Reading an antibody interface on a tick MADF domain protein

The starting design is an antibody Fv that sits against a mostly helical face of a MADF domain-containing protein from Rhipicephalinae ticks.

Target sequence: MDVEAFLEEVRLYPFLYDKTLPNYKDKEEKMNRWDLIGVLFGLTGMQAMLKFKNVRDRWMKIVSGVESSTRSGAPGNAGKIKWPLFAIIDNILRRTPHYAEK

Starting design: VH: QVQLEQSGAEVKKPGSSVKVSCKASGPTLRTGFVSWVRQAPGQGLEWMGRIHTYSHNTNYAQKFQGRVTFTADKSTATSYMELRSLKSEDTAVYYCARSSPGLTPITFEVWGLGTTVTVSS VL: DIVMTQSPLSLPVIPGEPASISCRSSQSLLYINSYNLLDWYLQKPGQSPQLLIYLVEYRASGVPDRFSGSGSGTDFTLTISRVEAEDVGVYYCLQGYLLLPPTFGGGTKLEIK

Co-folded model of the target and the binder:
């Protein structure tokens, strides 16, 4: 599955993850949008939502310091992020007020 | 207003290649899928494949597998369709199409004006 | 591939009268028991295709309410309640189901008698 394309499609619909937006609490509208994104990638809406949740959860562990971001441990790169999806998900979530407090 | 601007008409000889461009302008400068659809004279619409302009992953219709290449340049918001080993049967209008953000990502909401490719000896 | 069969191939109508166009798929277009992945397009003479109806029944922006869509599973209908001269062109259905490739119907040419 093309996870980079998936995350870029989710980015088009901030109400799926930004609780400051009016339709963030509209469970039906959010699930309908997850369903439609899922069609593009061969996922159900629930599978799409869980895929995003898993990426977000890993991002949260990295930014909180619970999970090491530098799995290679190369000298001179200590503290550098090595997870390939980090730049994409960080760009999406760093702008989200709920997550910015971390 | 989302617009897709396509390159101009081309006349080609059999066995040559053609490369058609599709430039996005307006609020759809974000990434997404671009599909290519062709229409031979007097015939219906035929989906050729798609490319994601961020990941560059492609899906080609089986009929065109091995003869067509899609590319994309994010910095210019332009995608390209190159069709090789042209035959007279490839004479057609070639459209690019995509969904607009905000509503239904699985439909072709925005279409280019089409690029006529004529293959003749 | 999913085969989309349209009928009729040619549909002459008198302005002000209704018209119906049929689209049948070789397999169900129902996704997750909720969505039938079928769209309708109109290609007016000399123009690019334009979206009319998406997900069977929803009109695209700017599409007059004389256009409506219905159906489910494998059988779908586009209805024009009162045909106008500007409605002439070729109508295409499209399935956009998860199983690539998306496929168009063969088209229905609507003409004024």
């Amino acid at each position: 599955m093309d996870v980079e394309a998936f995350l870029e499609e989710v980015r088009l619909y901030p109400f799926l993850y930004d609780k400051t937006l009016p339709n963030y609490k509209d469970k039906e509208e959010k699930m309908n949008r997850w369903d439609l994104i899922g069609v593009l990638f061969g996922l159900t809406g629930m599978q799409a939502m869980l895929k995003f949740k898993n990426v977000r959860d890993r991002w949260m562990k990295i930014v909180s310091g619970v999970e090491s971001s530098t799995r290679s441990g190369a000298p001179g790169n200590a503290g550098k992020i090595k997870w390939p999806l980090f730049a994409i998900i960080d760009n999406i979530l760093r702008r989200t007020p709920h997550y910015a407090e971390k | 207003q989302v617009q897709l601007e396509q390159s101009g008409a081309e006349v080609k000889k059999p066995g040559s290649s053609v490369k058609v461009s599709c430039k996005a302008s307006g609020p759809t400068l974000r990434t997404g899928f671009v599909s290519w659809v062709r229409q031979a004279p007097g015939q219906g619409l035929e989906w050729m494949g798609r490319i994601h302009t961020y990941s560059h992953n492609t899906n080609y219709a089986q009929k065109f597998q091995g003869r067509v290449t899609f590319t994309a340049d994010k910095s210019t918001a332009t995608s390209y369709m190159e069709l090789r080993s042209l035959k007279s049967e490839d004479t057609a209008v070639y459209y690019c199409a995509r969904s607009s953000p905000g509503l239904t990502p699985i439909t072709f909401e925005v279409w280019g004006l089409g690029t006529t490719v004529t293959v003749s000896s | 591939d999913i085969v989309m069969t349209q009928s009729p191939l040619s549909l002459p109508v008198i302005p002000g009268e209704p018209a119906s166009i049929s689209c049948r798929s070789s397999q169900s277009l129902l996704y997750i028991n909720s969505y039938n992945l079928l769209d309708w397009y109109l290609q007016k003479p000399g123009q690019s295709p334009q979206l009319l109806i998406y997900l069977v029944e929803y009109r695209a922006s700017g599409v007059p309410d004389r256009f409506s869509g219905s159906g489910s599973g494998t059988d779908f209908t586009l209805t024009i309640s009162r045909v106008e001269a500007e409605d002439v062109g070729v109508y295409y259905c499209l399935q956009g189901y998860l199983l690539l490739p998306p496929t168009f119907g063969g088209g229905t040419k609507l003409e004024i008698k």

Numbering is sequential along each chain, and antibody residues are marked VH or VL. All structures and binding outcomes here are computational estimates, and none has been measured.

VH T31, H52, Y54, S55 and N57 meet the target's acidic N-terminal stretch, from D2 to E8. VH F33, P105 and I106, with VL L37, cover a hydrophobic patch formed by target L36, V39, L40 and F41, where VH R50 hydrogen bonds to the L40 backbone. VL Y31, I32 and Y35 gather around target D35. This design is the current lead, and each mutant is built on whichever design leads at the time.

The first mutant, VH Y54H with VL Y31H and L98M, is predicted to bind more weakly. In the current lead, VH Y54 rests on target E4, E8 and I88, VL Y31 hydrogen bonds to the backbone of target D35 and L43, and VL L98 grazes target V39. Histidine may lack tyrosine's reach, but the mutant cannot be placed reliably enough to tell.

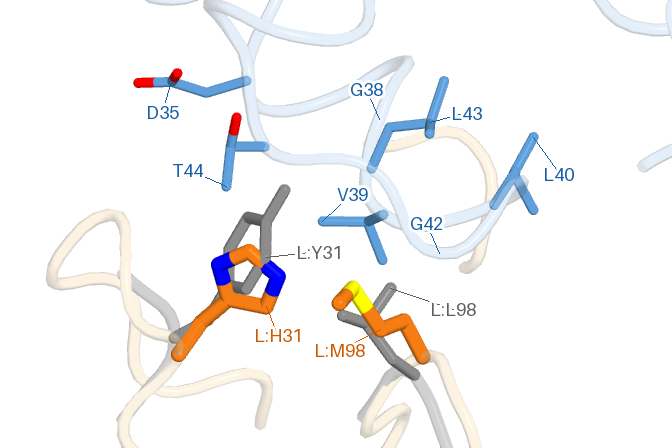
VL Y31H and L98M near target D35, V39 and L43, with old side chains gray, new ones orange and target residues blue. The close-ups each come from a single predicted structure, whose polar contacts are dashed; the text follows the consensus of the predictions, so the two can differ.

With VH R30G and L103I plus VL L100F, computed binding goes up. VH G30 now brushes target L12, VH I103 keeps the backbone hydrogen bond to target R33, and VL position 100 still makes no lasting contact. Elsewhere, the VH G32 backbone bonds to target E9 and VH S55 meets target E4, while VH Y54 leaves target I88 and VL Y31 loses its bond to target D35. Glycine may let the VH loop settle differently, though no substitution is isolated. All three carry forward in the current lead.

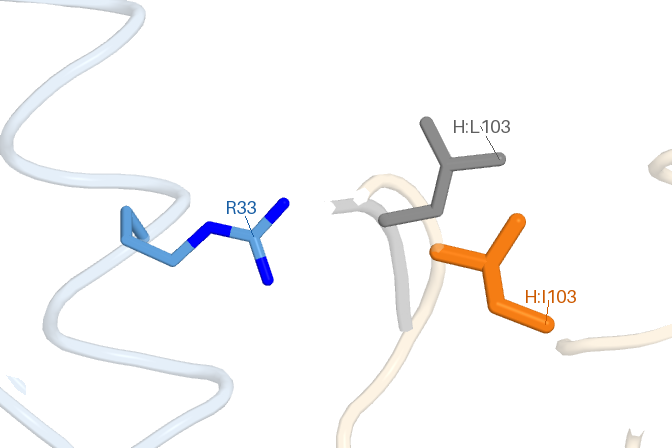
VH L103I beside target R33.

Combining VH Y54A, P105Y and I106V is predicted to be severely damaging. VH Y54 lies against target E8, while VH P105 and I106 cover target L36, V39 and L40. No dependable pose emerges, so lost aromatic packing and an altered loop shape are only possible causes.

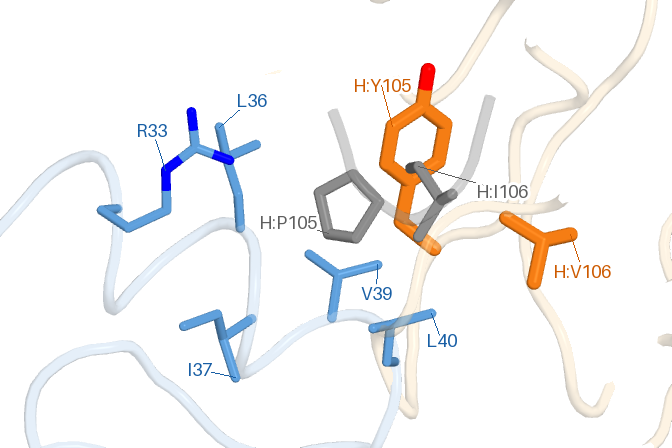
VH P105Y and I106V laid onto the current lead's pose, near target L36, V39 and L40.

VH Y54S and N57S with VL Y31L are computed to be strongly unfavorable. The original side chains touch target E8, D2 and V39, respectively. The new contacts are uncertain, but leucine has no hydroxyl to reproduce the VL Y31 hydrogen bond to the target L43 backbone.

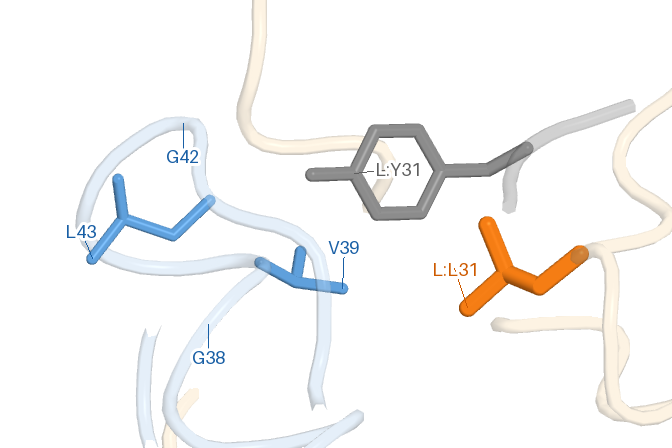
VL Y31L near target V39 and L43.

For VH R50S, I103M and I106V, computed binding goes down sharply, and the complex is poorly defined. VH I103 bonds to target R33 through its backbone, which methionine shares, and valine keeps VH position 106 hydrophobic. A plausible cost is that serine cannot reach the target L40 backbone as VH R50 does.

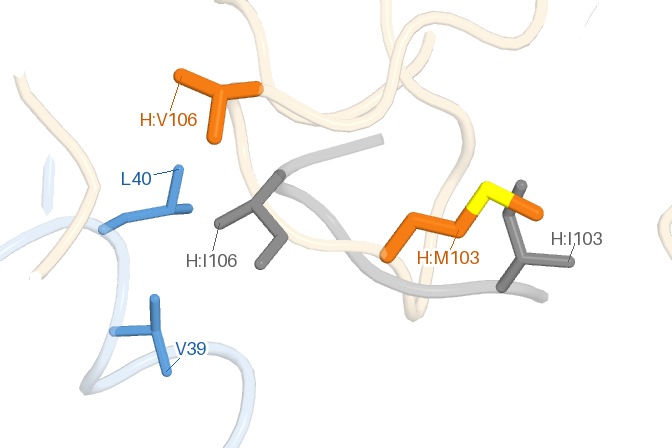
VH I103M and I106V overlaid on the current lead's pose, by target V39 and L40.

The mutant carrying VH I103Q and T104G with VL L55F is predicted to bind much more weakly. In the current lead, VH T104 leans on target L36, which VL L55 just reaches. Glycine could loosen the loop and phenylalanine could crowd it, but there is no trustworthy pose to check.

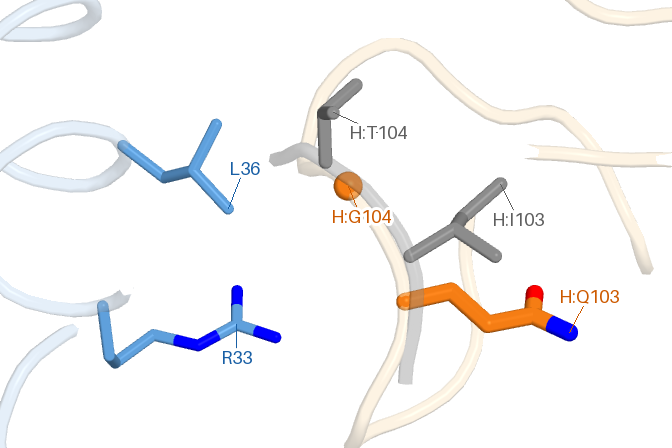
VH I103Q and T104G near target R33 and L36.

VL N33Y, L55I and Y97G together are computed to be unfavorable. VL Y33 gains packing against target D35, VL I55 loses a faint contact with target L36, and VL G97 skims target V39 as the tyrosine does. These contacts do not explain the decline, and they show that added contact need not mean a better design.

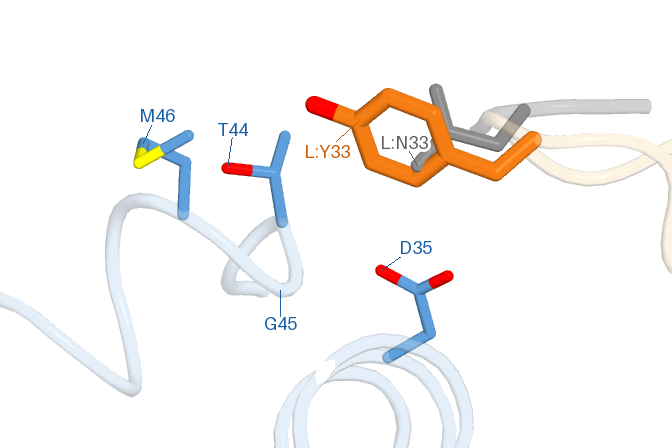
VL N33Y near target D35 and T44.

When VH Y54S and VL Y31L are paired with VL N33G, computed binding goes down steeply, with no reliable placement. VL N33 has no stable target contact to lose. Suspicion therefore falls on the two tyrosine substitutions, shared with an earlier mutant, which remove the rings lying against target E8 and V39.

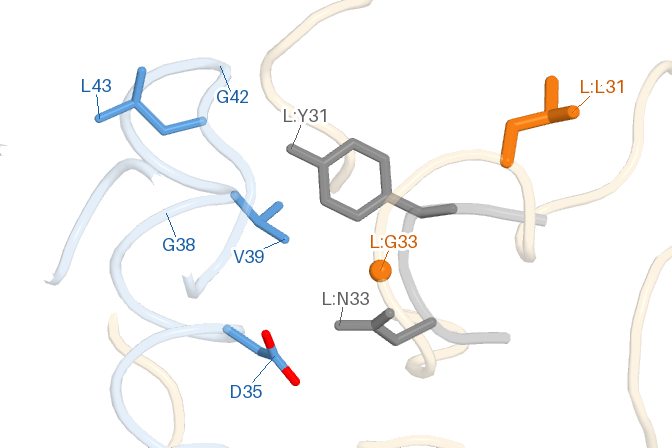
VL Y31L and N33G near target D35, V39 and L43.

VH T104F with VL I32L and Y35D is predicted to be highly damaging. The replaced residues rest against target L36, T44 and D35, respectively. An aspartate facing target D35 could repel it, although the mutant's geometry is unresolved and the other substitutions may contribute.

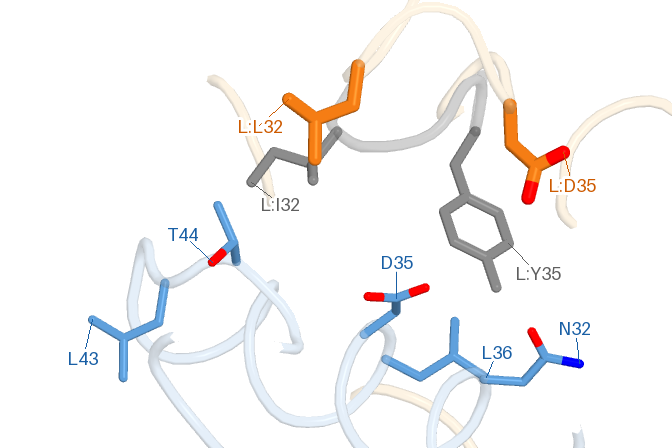
VL Y35D and I32L placed on the current lead's pose, near target N32, D35 and T44.

With VH G30V, F33Y and T104V, the antibody is predicted to bind far more weakly. VH F33 fits against target E9, L40 and F41, where an added hydroxyl may be hard to accommodate. Valine could also restrict the backbone at VH position 30. Without a credible pose, both ideas remain conjecture.

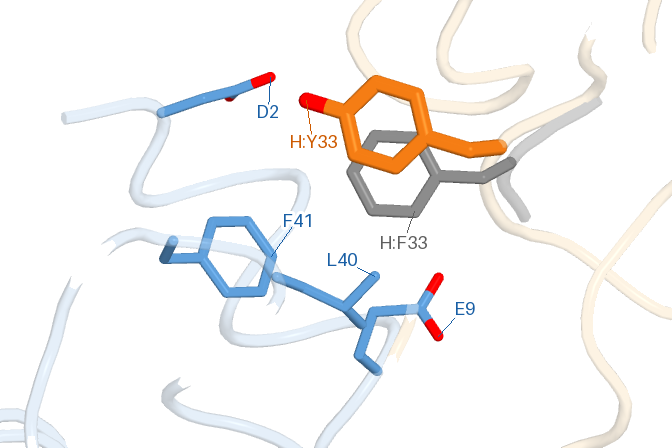
VH F33Y laid onto the current lead's pose, among target E9, L40 and F41.

VH T31S with VL Y35F and L99A is predicted to be advantageous. VH S31 preserves a hydrogen bond to target E9, and VL F35 lies against target N32 as well as D35. VL position 99 still has no steady contact, but nearby VL Y97 gains packing against target L40. The threonine's methyl and the tyrosine's hydroxyl appear dispensable, and this mutant becomes the current lead.

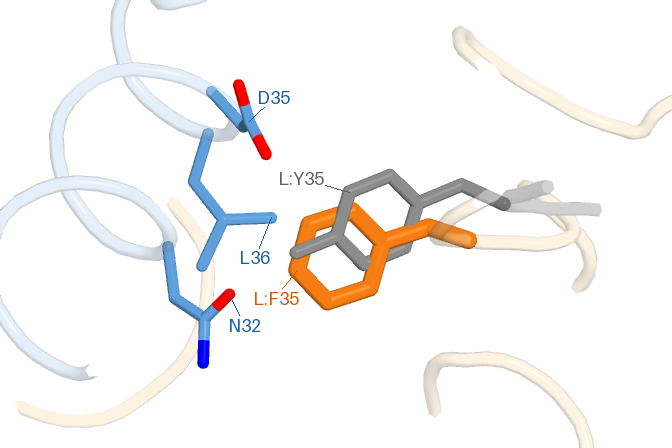
VL Y35F beside target N32, D35 and L36.

Introducing VH Y54W and P105M with VL Y97H is computed to be very unfavorable. VH Y54 contacts target E8, while VH P105 and VL Y97 both press on target L40. The mutant has no convincing pose, but the result suggests that keeping these positions broadly aromatic or hydrophobic is not enough.

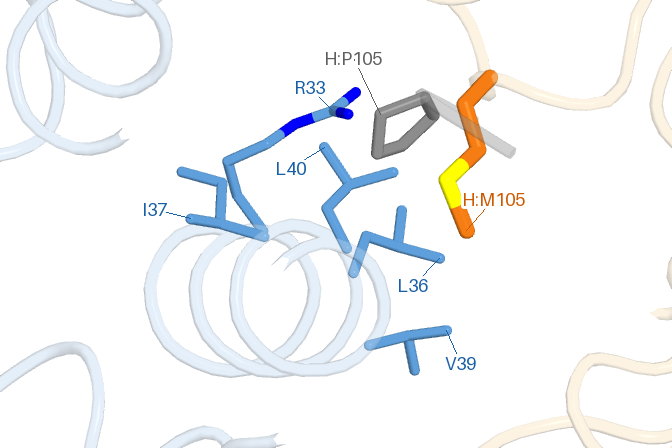
VH P105M near target L36, I37 and L40.

After VH S31R, R50I and H52I, computed binding goes down heavily. VH S31 and H52 both hydrogen bond to target E9 in the current lead, and VH R50 bonds to the target L40 backbone. Isoleucine side chains cannot make such bonds, a likely cost even though the new arrangement is unclear.

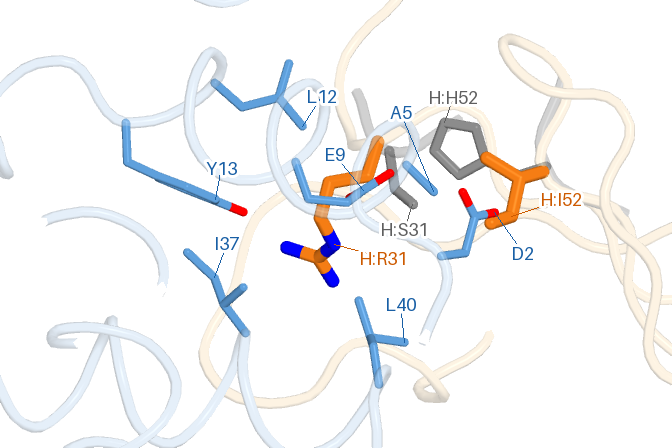
VH H52I and S31R superimposed on the current lead's pose, near target A5, E9 and L12.

The combination of VH G32H and N57A with VL S34K is predicted to bind more tightly. VH H32 retains the backbone bond to target E9 and adds packing against target E8 and L12. Where serine only grazes target D35, VL K34 forms a salt bridge with it and hydrogen bonds to target N32. New bonds also join the VH G30 backbone to target Y13, and VL Y31 to the target D35 backbone. Together these gains seem to outweigh the bond to target D2 that VH A57 gives up, and all three substitutions enter the current lead.

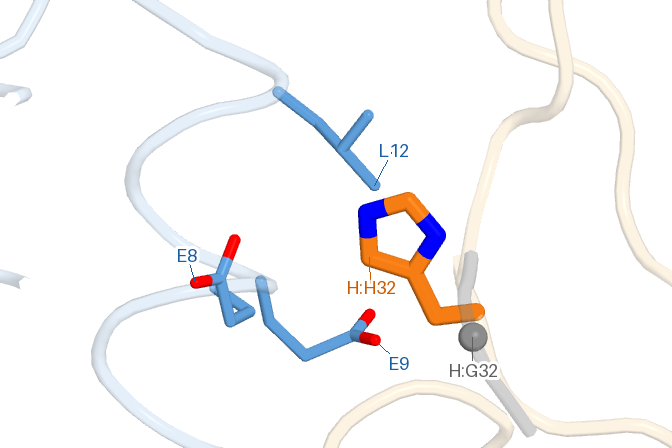
VH G32H beside target E8, E9 and L12.

VH R50M with VL Y31M and F35H is predicted to be badly damaging. VH M50 loses the bond to the target L40 backbone. VL M31 still touches target V39 but bonds to neither D35 nor L43, and VL H35 only skims target N32 and D35. Methionine offers length without a hydrogen bond donor, which may explain much of the loss.

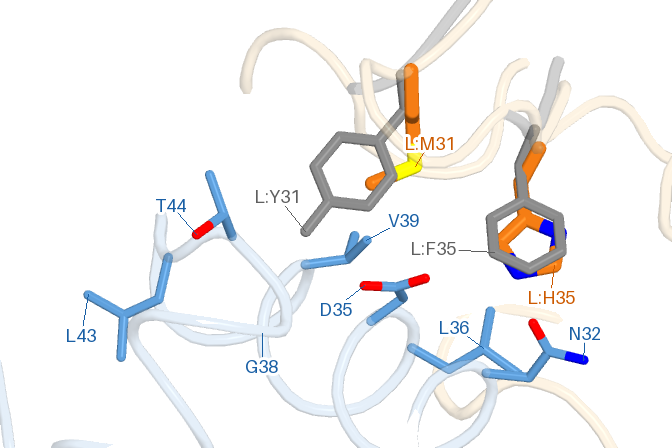
VL Y31M and F35H near target N32, D35, V39 and L43.

VH P101K, T104N and I106A are predicted to be tolerated, leaving computed binding about level. VH K101 just reaches target L12, while VH N104 and A106 keep only light contact with target L36, V39 and L40. New packing of VH H52 on target E8 and VH A57 on target D2 may compensate, or the weakened contacts may matter little. The current lead stays unchanged.

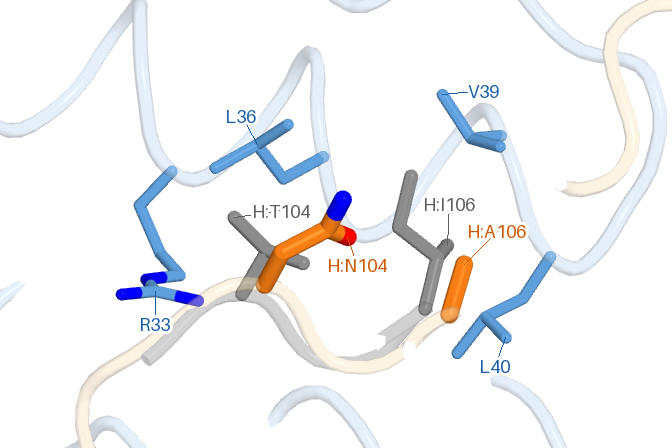
VH I106A and T104N near target L36, V39 and L40.

The set VH G30Y, S55G and P105I is computed to be strongly unfavorable. VH Y30 loses the backbone bond to target Y13, VH G55 loses the bond to target D2 and packing on E4 and A5, and VH H32 slips off target L12. VH I105 reaches target E9 and Y13 but leaves L36. This shifted packing apparently cannot make up for the losses.

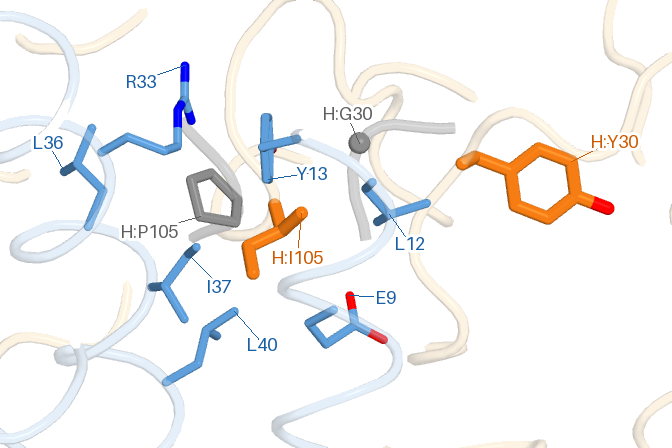
VH P105I and G30Y among target L12, Y13, I37 and L40.

With VH Y54S, S55Y and P105S, the mutant is predicted to bind much more weakly and has no well-defined pose. It removes the ring beside target E8, puts bulk where a small serine bonds to target D2, and sets a polar residue against target L36, I37 and L40. Any of these could contribute.

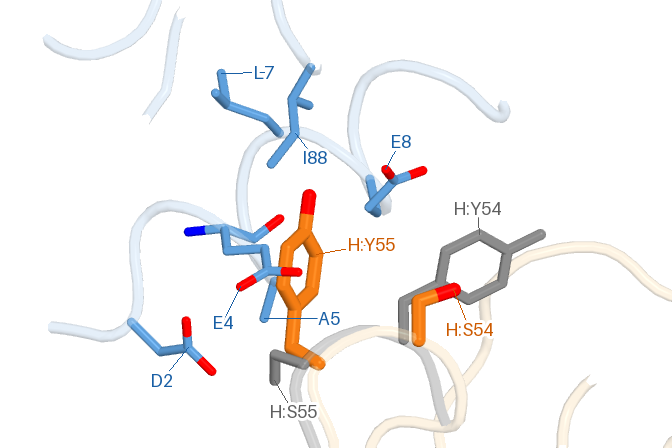
VH S55Y and Y54S laid onto the current lead's pose, near target D2, E4 and E8.

The best design overall carries VH R30G, T31S, G32H, N57A and L103I, with VL S34K, Y35F, L99A and L100F. It is predicted to bind far more tightly than the start, and its interface is modelled with confidence.

Final design: VH: QVQLEQSGAEVKKPGSSVKVSCKASGPTLGSHFVSWVRQAPGQGLEWMGRIHTYSHATNYAQKFQGRVTFTADKSTATSYMELRSLKSEDTAVYYCARSSPGITPITFEVWGLGTTVTVSS VL: DIVMTQSPLSLPVIPGEPASISCRSSQSLLYINKFNLLDWYLQKPGQSPQLLIYLVEYRASGVPDRFSGSGSGTDFTLTISRVEAEDVGVYYCLQGYLAFPPTFGGGTKLEIK

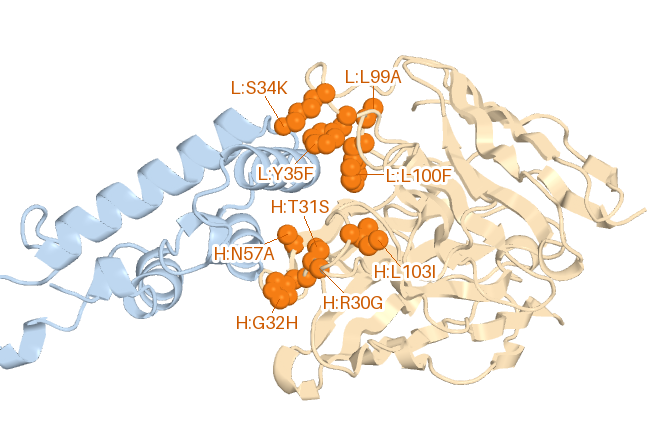
The whole final complex, with the target pale blue, the antibody pale orange and side chains that differ from the start as orange spheres.

The predictions favor a binder that covers the target's hydrophobic patch and surrounds it with hydrogen bonds. Over target L36 to F41, they favor aromatic VH F33 and VL Y97, compact VH P105, and the long donors VH R50 and VL Y31 reaching to the backbone. Along target D2 to Y13, they favor glycine at VH 30, small hydroxyl side chains at VH 31 and 55, histidines at VH 32 and 52, and tyrosine at VH 54. Near target N32 and D35, they favor positively charged VL K34 beside the phenyl ring of VL F35.

They argue against an acidic residue facing target D35, and against replacing VH R50, Y54, P105 or VL Y31, since every mutant that does so is predicted to bind more weakly. VH 57, 101, 104 and 106 appear to allow some change. Because substitutions always come in groups, these preferences for single positions remain inferences.